The target is the molybdopterin synthase sulfur carrier subunit from Chloroflexota.

Target sequence: MNTQSNESKPANNRLDNYDSVTIELFGTARLLAGKNKISITYDNPTHLWELLRKLADIEPKLVGIVISNDRNSLTKSFILNLNGDRFVTDMNEVVVSGDNVLIFSSQSGG

Starting nanobody (VHH), numbered sequentially along the chain: QVQLQESGGGLVQAGGSLRLSCAASERISNLALIGWFRQGPGKEREFAAAILVFPDYSYYADSVKGRFTISRDNDKNTVYLQMNSLKPDDTAVYYCAAVGYSPNVSFRDASDIQYWGQGTQVTVSS

Modelled complex:
Amino acid sequence: MNTQSNESKPANNRLDNYDSVTIELFGTARLLAGKNKISITYDNPTHLWELLRKLADIEPKLVGIVISNDRNSLTKSFILNLNGDRFVTDMNEVVVSGDNVLIFSSQSGG
Amino acid sequence: QVQLQESGGGLVQAGGSLRLSCAASERISNLALIGWFRQGPGKEREFAAAILVFPDYSYYADSVKGRFTISRDNDKNTVYLQMNSLKPDDTAVYYCAAVGYSPNVSFRDASDIQYWGQGTQVTVSS
Repeated sequence: MNTQSNESKPANNRLDNYDSVTIELFGTARLLAGKNKISITYDNPTHLWELLRKLADIEPKLVGIVISNDRNSLTKSFILNLNGDRFVTDMNEVVVSGDNVLIFSSQSGG
Repeated sequence: QVQLQESGGGLVQAGGSLRLSCAASERISNLALIGWFRQGPGKEREFAAAILVFPDYSYYADSVKGRFTISRDNDKNTVYLQMNSLKPDDTAVYYCAAVGYSPNVSFRDASDIQYWGQGTQVTVSS
């Protein structure tokens, strides 16, 4: 049981935090940012590239290493997975409130 | 081709616990996602729980959150589903499922699953 409900009278409690997306950082990205989770709120539906730009503003140490210098994509060494279940390469994908965006490095075999 | 073999199903009373196992014929590290679907009487096969193999991220259907725990043992190429506080509505055939890496595949969608086990029956009596 989670106490994250709020005062509004919606049909669904999860709608109380409209346009909130969690970014989870692993490995090198986590180390550079100094944290493993960042919650980002938006007023509107947003695209992944917009989320990356917001993340770059919050964690500028990621730019050039995790986030591309133009801030539109990840660098080639990093992978984005949506909700743990889907790898995404198209940064024009729309994310919705309650989504988890996972960012982690490509792992060398070994 | 990856082969998946489930075990551990059976009859259990409501409130009880059961642990399912899924043995994979190849290293789990070669898979992108592995987990469990279930199909109750008269229902479609639905997602229950999964592990994103790297970076080892687990997630669950809302109906089982807090009651089911997915885990794995890489040395045994086995994934486990620990099911606690079982209810009659948990009665289903439980299928182990897996996918390789693909940017267009969603593990929550049964039609996107590449490898299925044969299923194991779990029956929860009231």

All structures and effects described here are computed predictions, and none has been tested by experiment.

If the binder takes on Y to F at position 101, in CDR3, its engagement with the target will likely be impaired. The mutation keeps the aromatic ring and removes its hydroxyl. Neither this variant nor the starting design is placed reliably on the target, so the loss cannot be traced to a particular hydrogen bond.

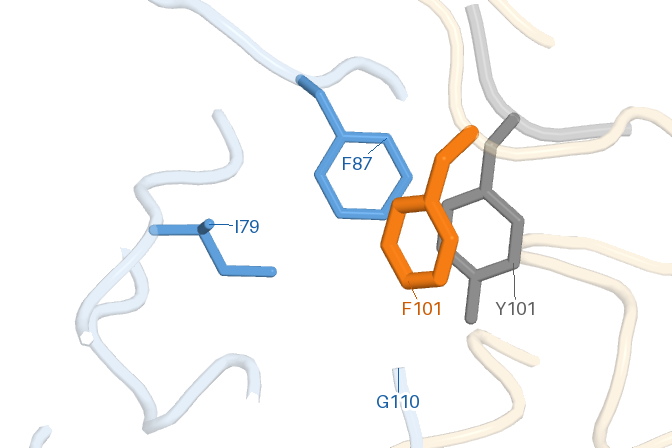
Y to F at binder position 101 with target I79, F87 and G110, showing the old side chain in gray, the new one in orange and target residues in blue. Each close-up shows one of several predicted models, with close polar atoms joined by dashes; a bond that most other predictions lack is treated as absent in the text.

Predicted binding under Y to L at position 57 and Y to K at position 59 is impaired relative to the starting design. CDR2 gives up two aromatic rings for a branched hydrocarbon and a flexible, positively charged chain. The docking is uncertain, and the effects of the two mutations cannot be separated.

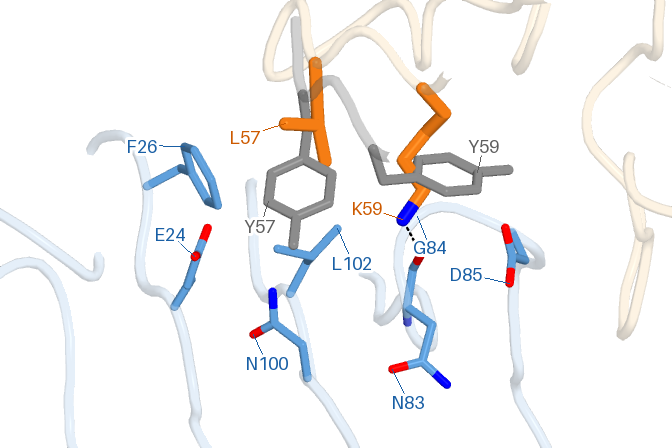
Y to L at position 57 and Y to K at position 59, with target residues including F26, G84, D85 and L102.

Versus the starting design, F to Y at position 107 is predicted to bind worse. This CDR3 ring gains a hydroxyl, a group that is costly to bury without a polar partner. With no dependable model of either complex, it is unclear whether that cost applies here.

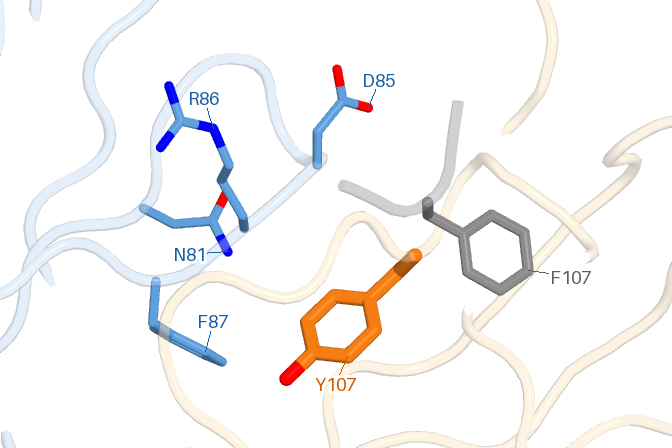
F to Y at position 107, with target N81, D85, R86 and F87.

As a variant of the starting design, Y to H at position 57 is expected to be a weaker binder. Histidine keeps a ring in CDR2, though a smaller and more polar one. The binder's placement is unsettled with either residue, so contacts offer no explanation.

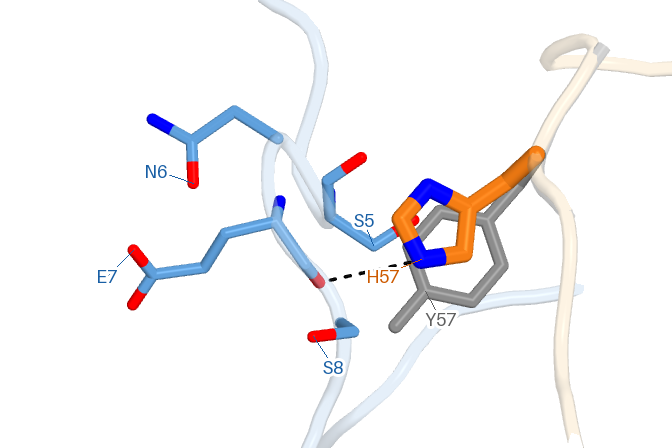
Y to H at position 57, with the old binder laid onto the new pose and target S5, N6, E7 and S8.

With F to I at position 54 and Y to W at position 59, the binder will likely engage the target less well. One CDR2 ring is removed while another is enlarged. No trustworthy binding mode emerges, and the starting design is retained.

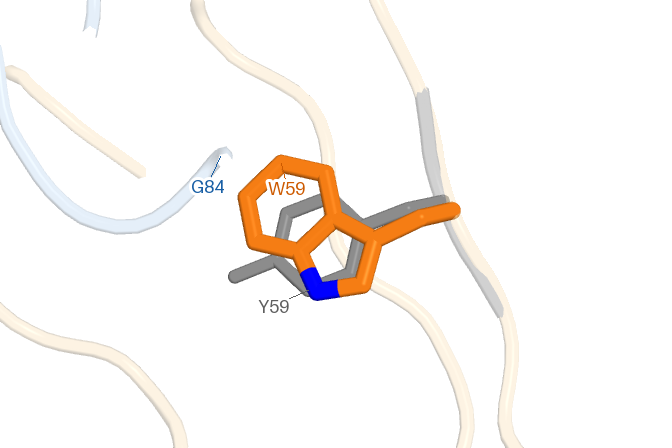
Y to W at position 59 and target G84, with the old binder superposed on the new pose.

Computed binding under L to S at position 52 is impaired. Serine replaces a hydrophobic CDR2 side chain with a short hydroxyl-bearing one. The loss of nonpolar surface may matter, although the complex is too uncertain to show where.

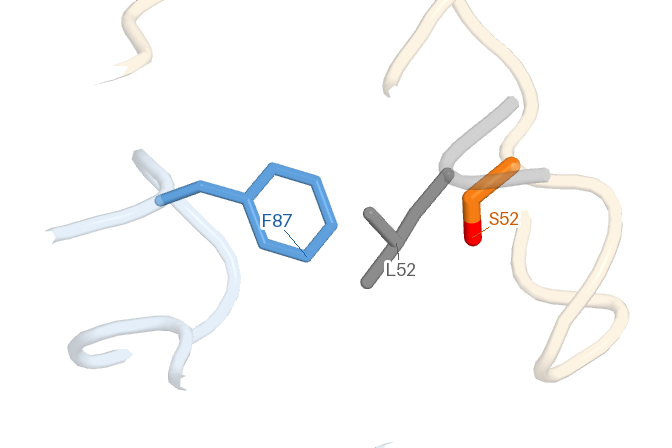
L to S at position 52 and target F87, with the old binder laid onto the new pose.

Compared with the starting design, L to N at position 52 is predicted to bind worse. Asparagine is close to leucine in size but ends in a polar amide. Together with the serine result, this suggests that the position prefers hydrophobic character, an inference made without a reliable pose.

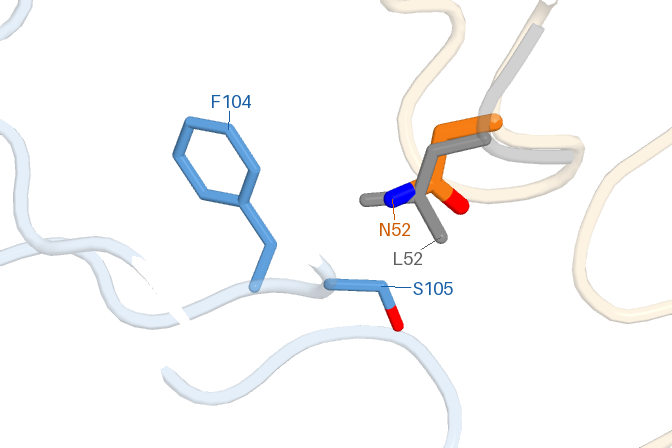
L to N at position 52 and target F104 and S105, with the old binder superposed on the new pose.

The variant with F to H at position 107 is a weaker predicted binder than the starting design. Both histidine and tyrosine add polarity to this CDR3 ring and both fare worse, which may reflect a preference for phenylalanine. Its contacts remain unresolved.

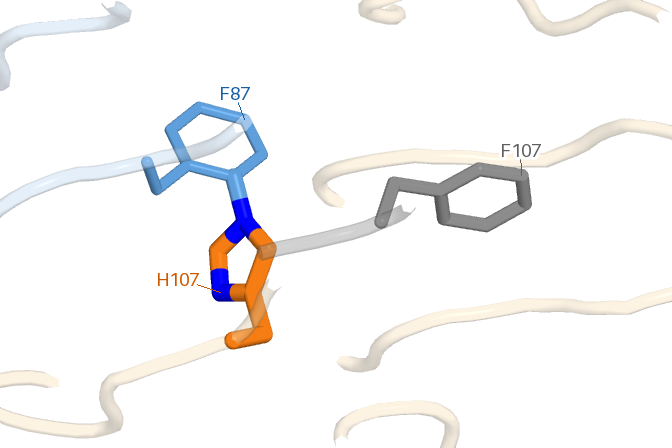
F to H at position 107 and target F87, with the old binder laid onto the new pose.

If the binder takes on L to M at position 33 and Y to I at position 101, its engagement will likely be impaired. CDR1 receives a more flexible hydrophobic chain, and CDR3 loses an aromatic ring. The modelled arrangement is doubtful, and neither mutation can be singled out.

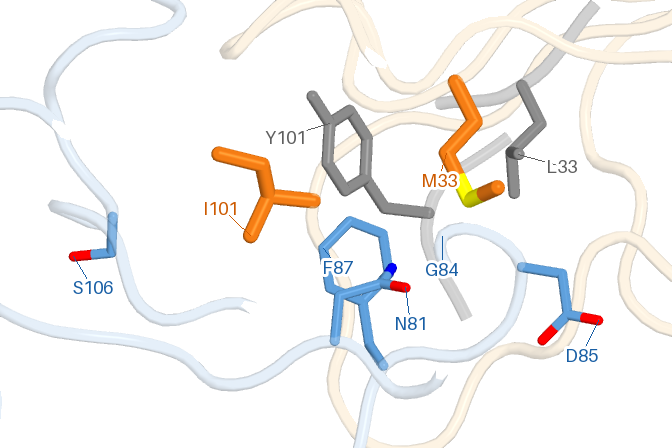
L to M at position 33 and Y to I at position 101, with target N81, G84, D85, F87 and S106.

Binding under A to F at position 32 is predicted to fall below that of the starting design. A methyl group in CDR1 becomes a bulky benzyl group. Added hydrophobic surface generally helps only where there is room for it, but the uncertain docking cannot establish a clash.

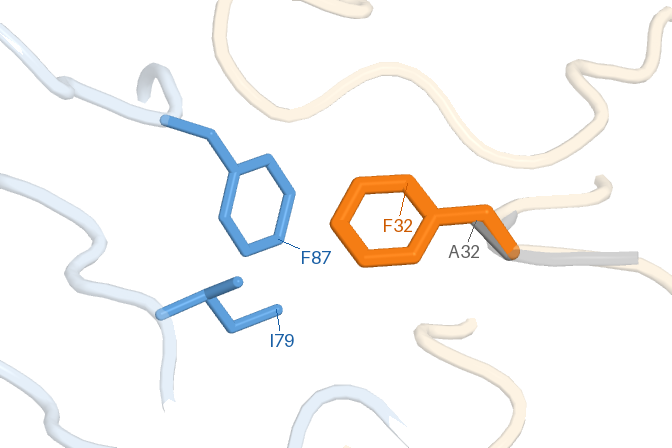
A to F at position 32 and target I79 and F87, with the old binder superposed on the new pose.

Versus the starting design, Y to G at position 57 is expected to bind worse. Glycine removes the side chain and gives the CDR2 backbone more freedom. No contacts can be assigned, but every variant so far that replaces this tyrosine has lost ground, suggesting that its large ring is useful.

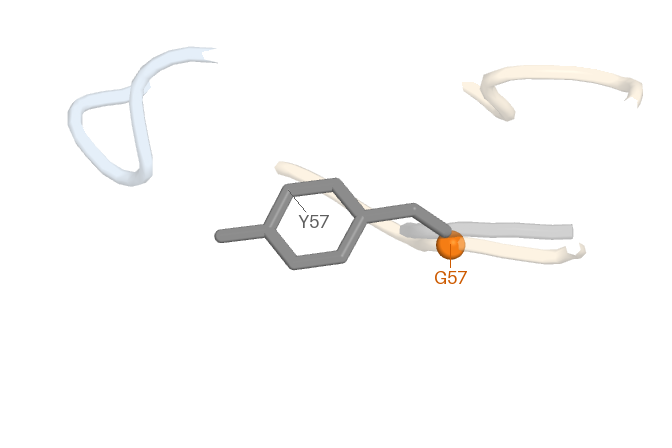
Y to G at position 57, with the old binder laid onto the new pose and no target residue near enough to draw.

The variant combining F to M at position 54 with V to I at position 105 is a weaker binder in the predictions. A CDR2 ring becomes a flexible thioether, and a CDR3 side chain grows by one carbon. The binding mode is again too uncertain to explain the result, and the starting sequence remains the best design so far.

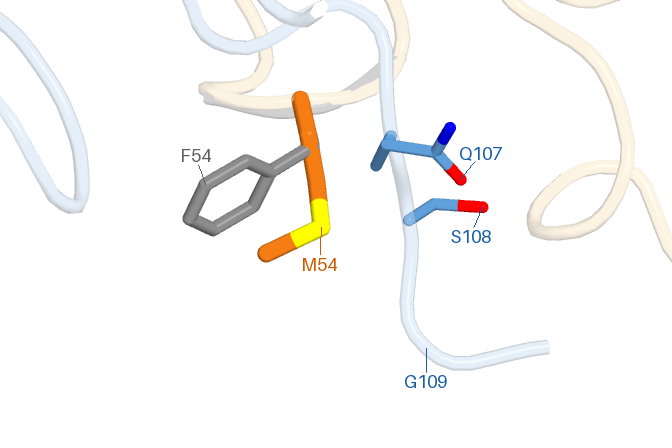
F to M at position 54 and target Q107, S108 and G109, with the old binder superposed on the new pose.

If the binder takes on P to V at position 55, its engagement with the target will likely be enhanced. Where the proline design had no reliable placement, the variant has a defined one, with V55 of CDR2 resting against target F26 and F104. These two strand residues offer an aromatic surface well suited to a small, branched hydrocarbon. Removing proline also restores a backbone NH and relaxes a conformational restriction, so the gain may come from loop shape as well as packing. The mutation is carried forward.

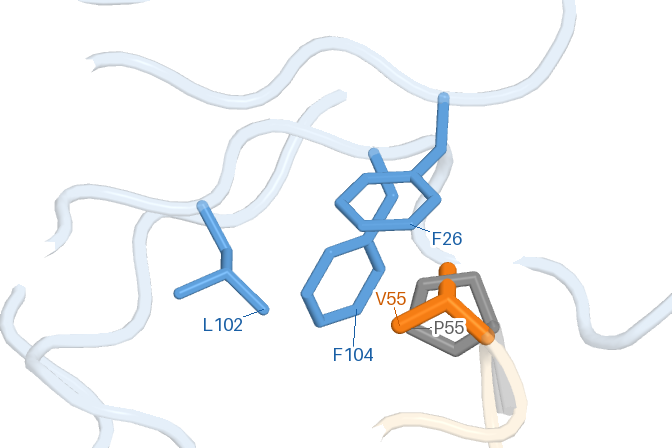
P to V at position 55, with target F26, L102 and F104.

Predicted binding under L to N at position 33 is greatly improved over the best design so far. In CDR1, L33 lay against target D85, a nonpolar side chain beside a charged residue. N33 instead forms a hydrogen bond to the backbone of target G84. Binder Y59 also gains a hydrogen bond to the G84 backbone, while binder P103 loses its packing against target T89.

A plausible reading is that this target loop is better met by polar groups than by hydrocarbon. Glycine leaves its backbone accessible, and an amide can pair with it as a leucine side chain cannot. Because other contacts shift too, part of the benefit may come from a reseating of the binder. N33 is kept alongside V55.

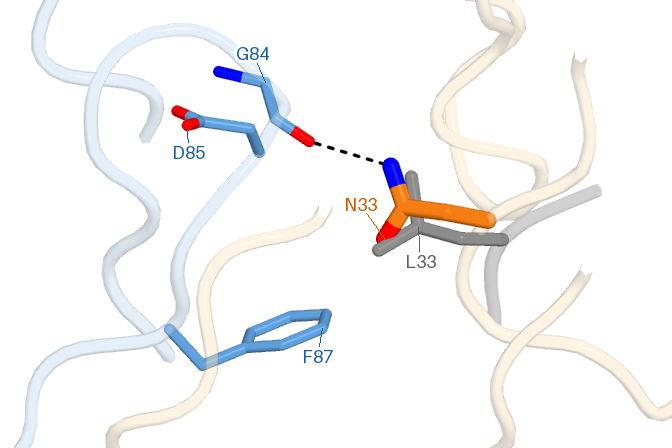
L to N at position 33, with target G84, D85 and F87.

Versus the best design so far, S to R at position 102 together with P to I at position 103 is predicted to bind better. In CDR3, residue 102 only grazes target F87, whether it is serine or arginine. The clearer change is at 103, where proline made marginal contact with target F87 and T89 and isoleucine packs against both. Its larger hydrocarbon chain suits an aromatic ring and a threonine methyl group. That packing is a reasonable explanation, but neither mutation is tested alone, so the credit belongs to the pair. Both are carried forward.

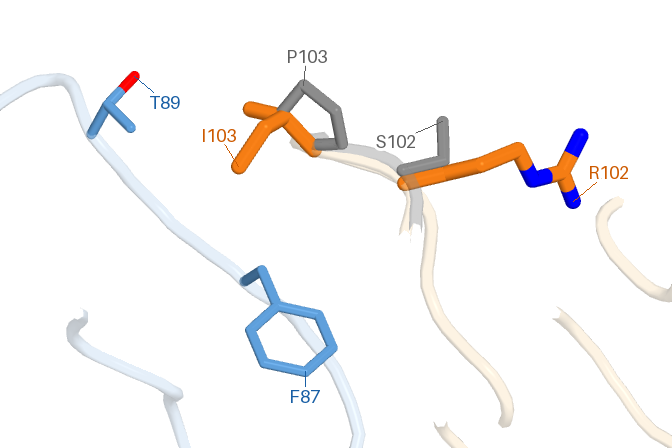
S to R at position 102 and P to I at position 103, with target F87 and T89.

As a variant of the best design so far, R to K at position 108 is predicted to be about as effective a binder. R108, in CDR3, lies against target D85 and forms a salt bridge with it. K108 keeps the packing and shows a backbone hydrogen bond to D85 in place of the salt bridge. Either long, positive side chain appears acceptable beside this acidic residue, so the particular geometry of the arginine pairing may be dispensable. With no clear gain, R108 stays.

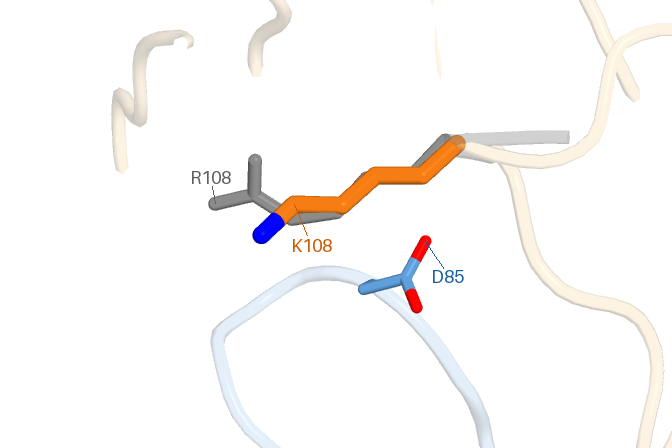
R to K at position 108, with target D85.

If the binder takes on D to G at position 56 and A to P at position 110, its engagement will likely be impaired. Neither position holds a persistent contact with the target, before or after. Elsewhere, however, binder F54 loses its packing against target F87, and binder I103 loses its packing against target T89. Glycine may loosen CDR2, or proline may constrain CDR3 unfavorably, displacing residues that do touch the target. The two possibilities are not distinguished, and both mutations are dropped.

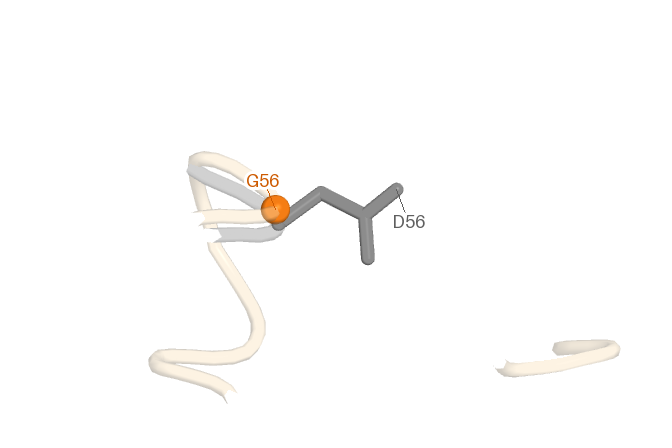
D to G at position 56, with no target residue close enough to be shown.

Predicted binding under N to I at position 104 is severely impaired. Binder N104, in CDR3, makes a main-chain hydrogen bond with the main chain of target F87, whereas I104 scarcely reaches that residue. The damage extends further: binder F54 no longer packs against target F87, and binder I103 loses its hold on both F87 and T89. Isoleucine has the same backbone groups as asparagine, so the effect is probably indirect. Its bulky, β-branched side chain may force a different loop conformation and pull the neighboring contacts out of place. N104 is retained.

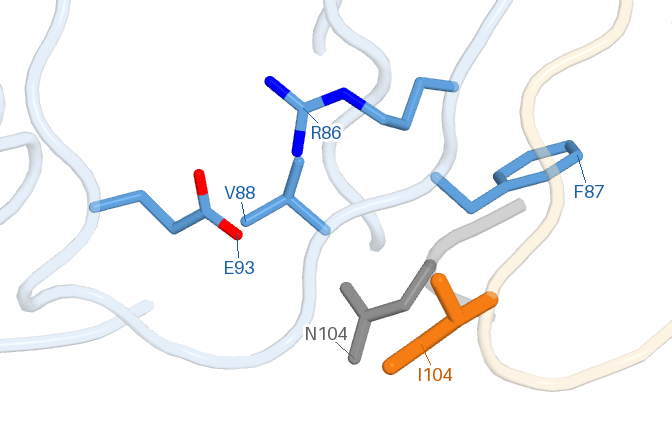
N to I at position 104, with target R86, F87, V88 and E93.

Versus the best design so far, F to A at position 54 with N to G at position 104 is predicted to bind about equally well. Binder F54 covered target I79, F87 and F104, and alanine keeps only the contact with F104. Binder G104 loses the main-chain hydrogen bond and merely brushes target F87. Meanwhile, binder Y57 gains a hydrogen bond to target N100, which may offset some of the loss, though the contacts do not fully explain the even result.

Both glycine and isoleucine at binder position 104 give up the same hydrogen bond, yet only the isoleucine variant suffers badly. The wider disturbance of packing is therefore a likelier cause of that decline than the bond alone, with the caveat that glycine is seen only together with A54. Neither mutation is adopted.

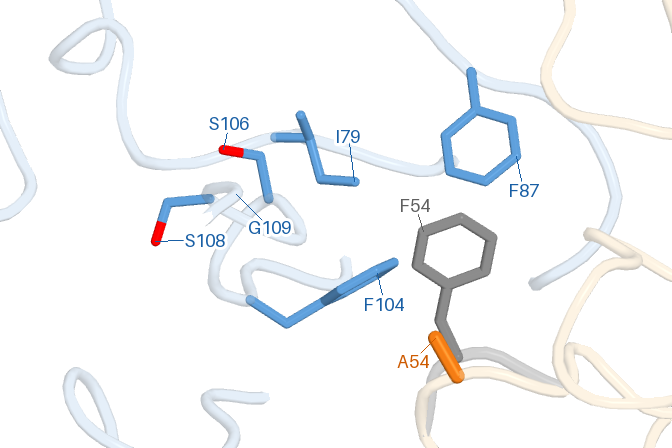
F to A at position 54, with target residues including I79, F87 and F104.

The best design overall carries L to N at position 33, P to V at position 55, S to R at position 102 and P to I at position 103. It is predicted to bind far better than the starting design, and its interface is modelled with confidence.

Final sequence: QVQLQESGGGLVQAGGSLRLSCAASERISNLANIGWFRQGPGKEREFAAAILVFVDYSYYADSVKGRFTISRDNDKNTVYLQMNSLKPDDTAVYYCAAVGYRINVSFRDASDIQYWGQGTQVTVSS

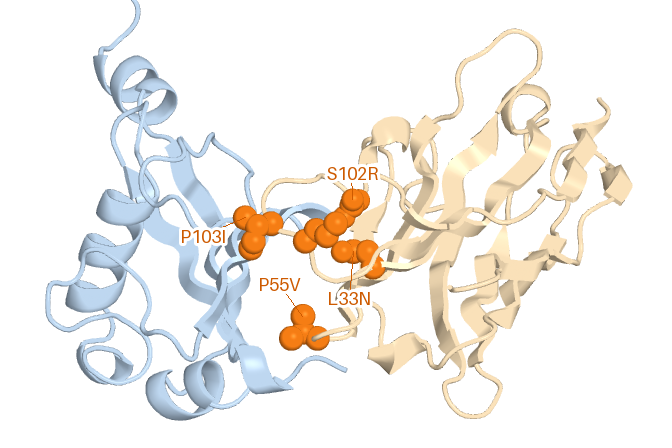
The whole final complex, with the target in pale blue, the binder in pale orange and the side chains that differ from the start as orange spheres.

The predictions favor a binder that covers the target's hydrophobic strand surface with nonpolar and aromatic side chains. Target F87 is central, receiving binder A32, L52, F54, Y101 and I103, the last of which also reaches target T89. Target F104 is met by binder L52, F54 and V55, with V55 extending to target F26, while binder Y57 lies against target G84 and L102. The preferred binder residues are small at 32, aliphatic at 52 and 55, and tyrosine at 57 and 101, with isoleucine at 103 accompanied by arginine at 102. The ring at 54 appears replaceable in at least one combination.

Around target G84 and D85, the predictions favor polar partners. Asparagine is much preferred to leucine at binder position 33, although its own hydrogen bond is not among the final model's main contacts. Binder Y59 bonds to the G84 backbone, and target D85 takes a hydrogen bond from binder S106, a main-chain pairing with F107 and a salt bridge from R108, where lysine serves about equally well. Binder N104 continues the main-chain pairing at target F87.

The predictions disfavor polar replacements at binder position 52, more polar rings at 107, a bulky ring at 32 and, most strongly, isoleucine at 104. They also argue against combining glycine at 56 with proline at 110, positions that make no steady contact themselves but may help hold the contacting loops in shape.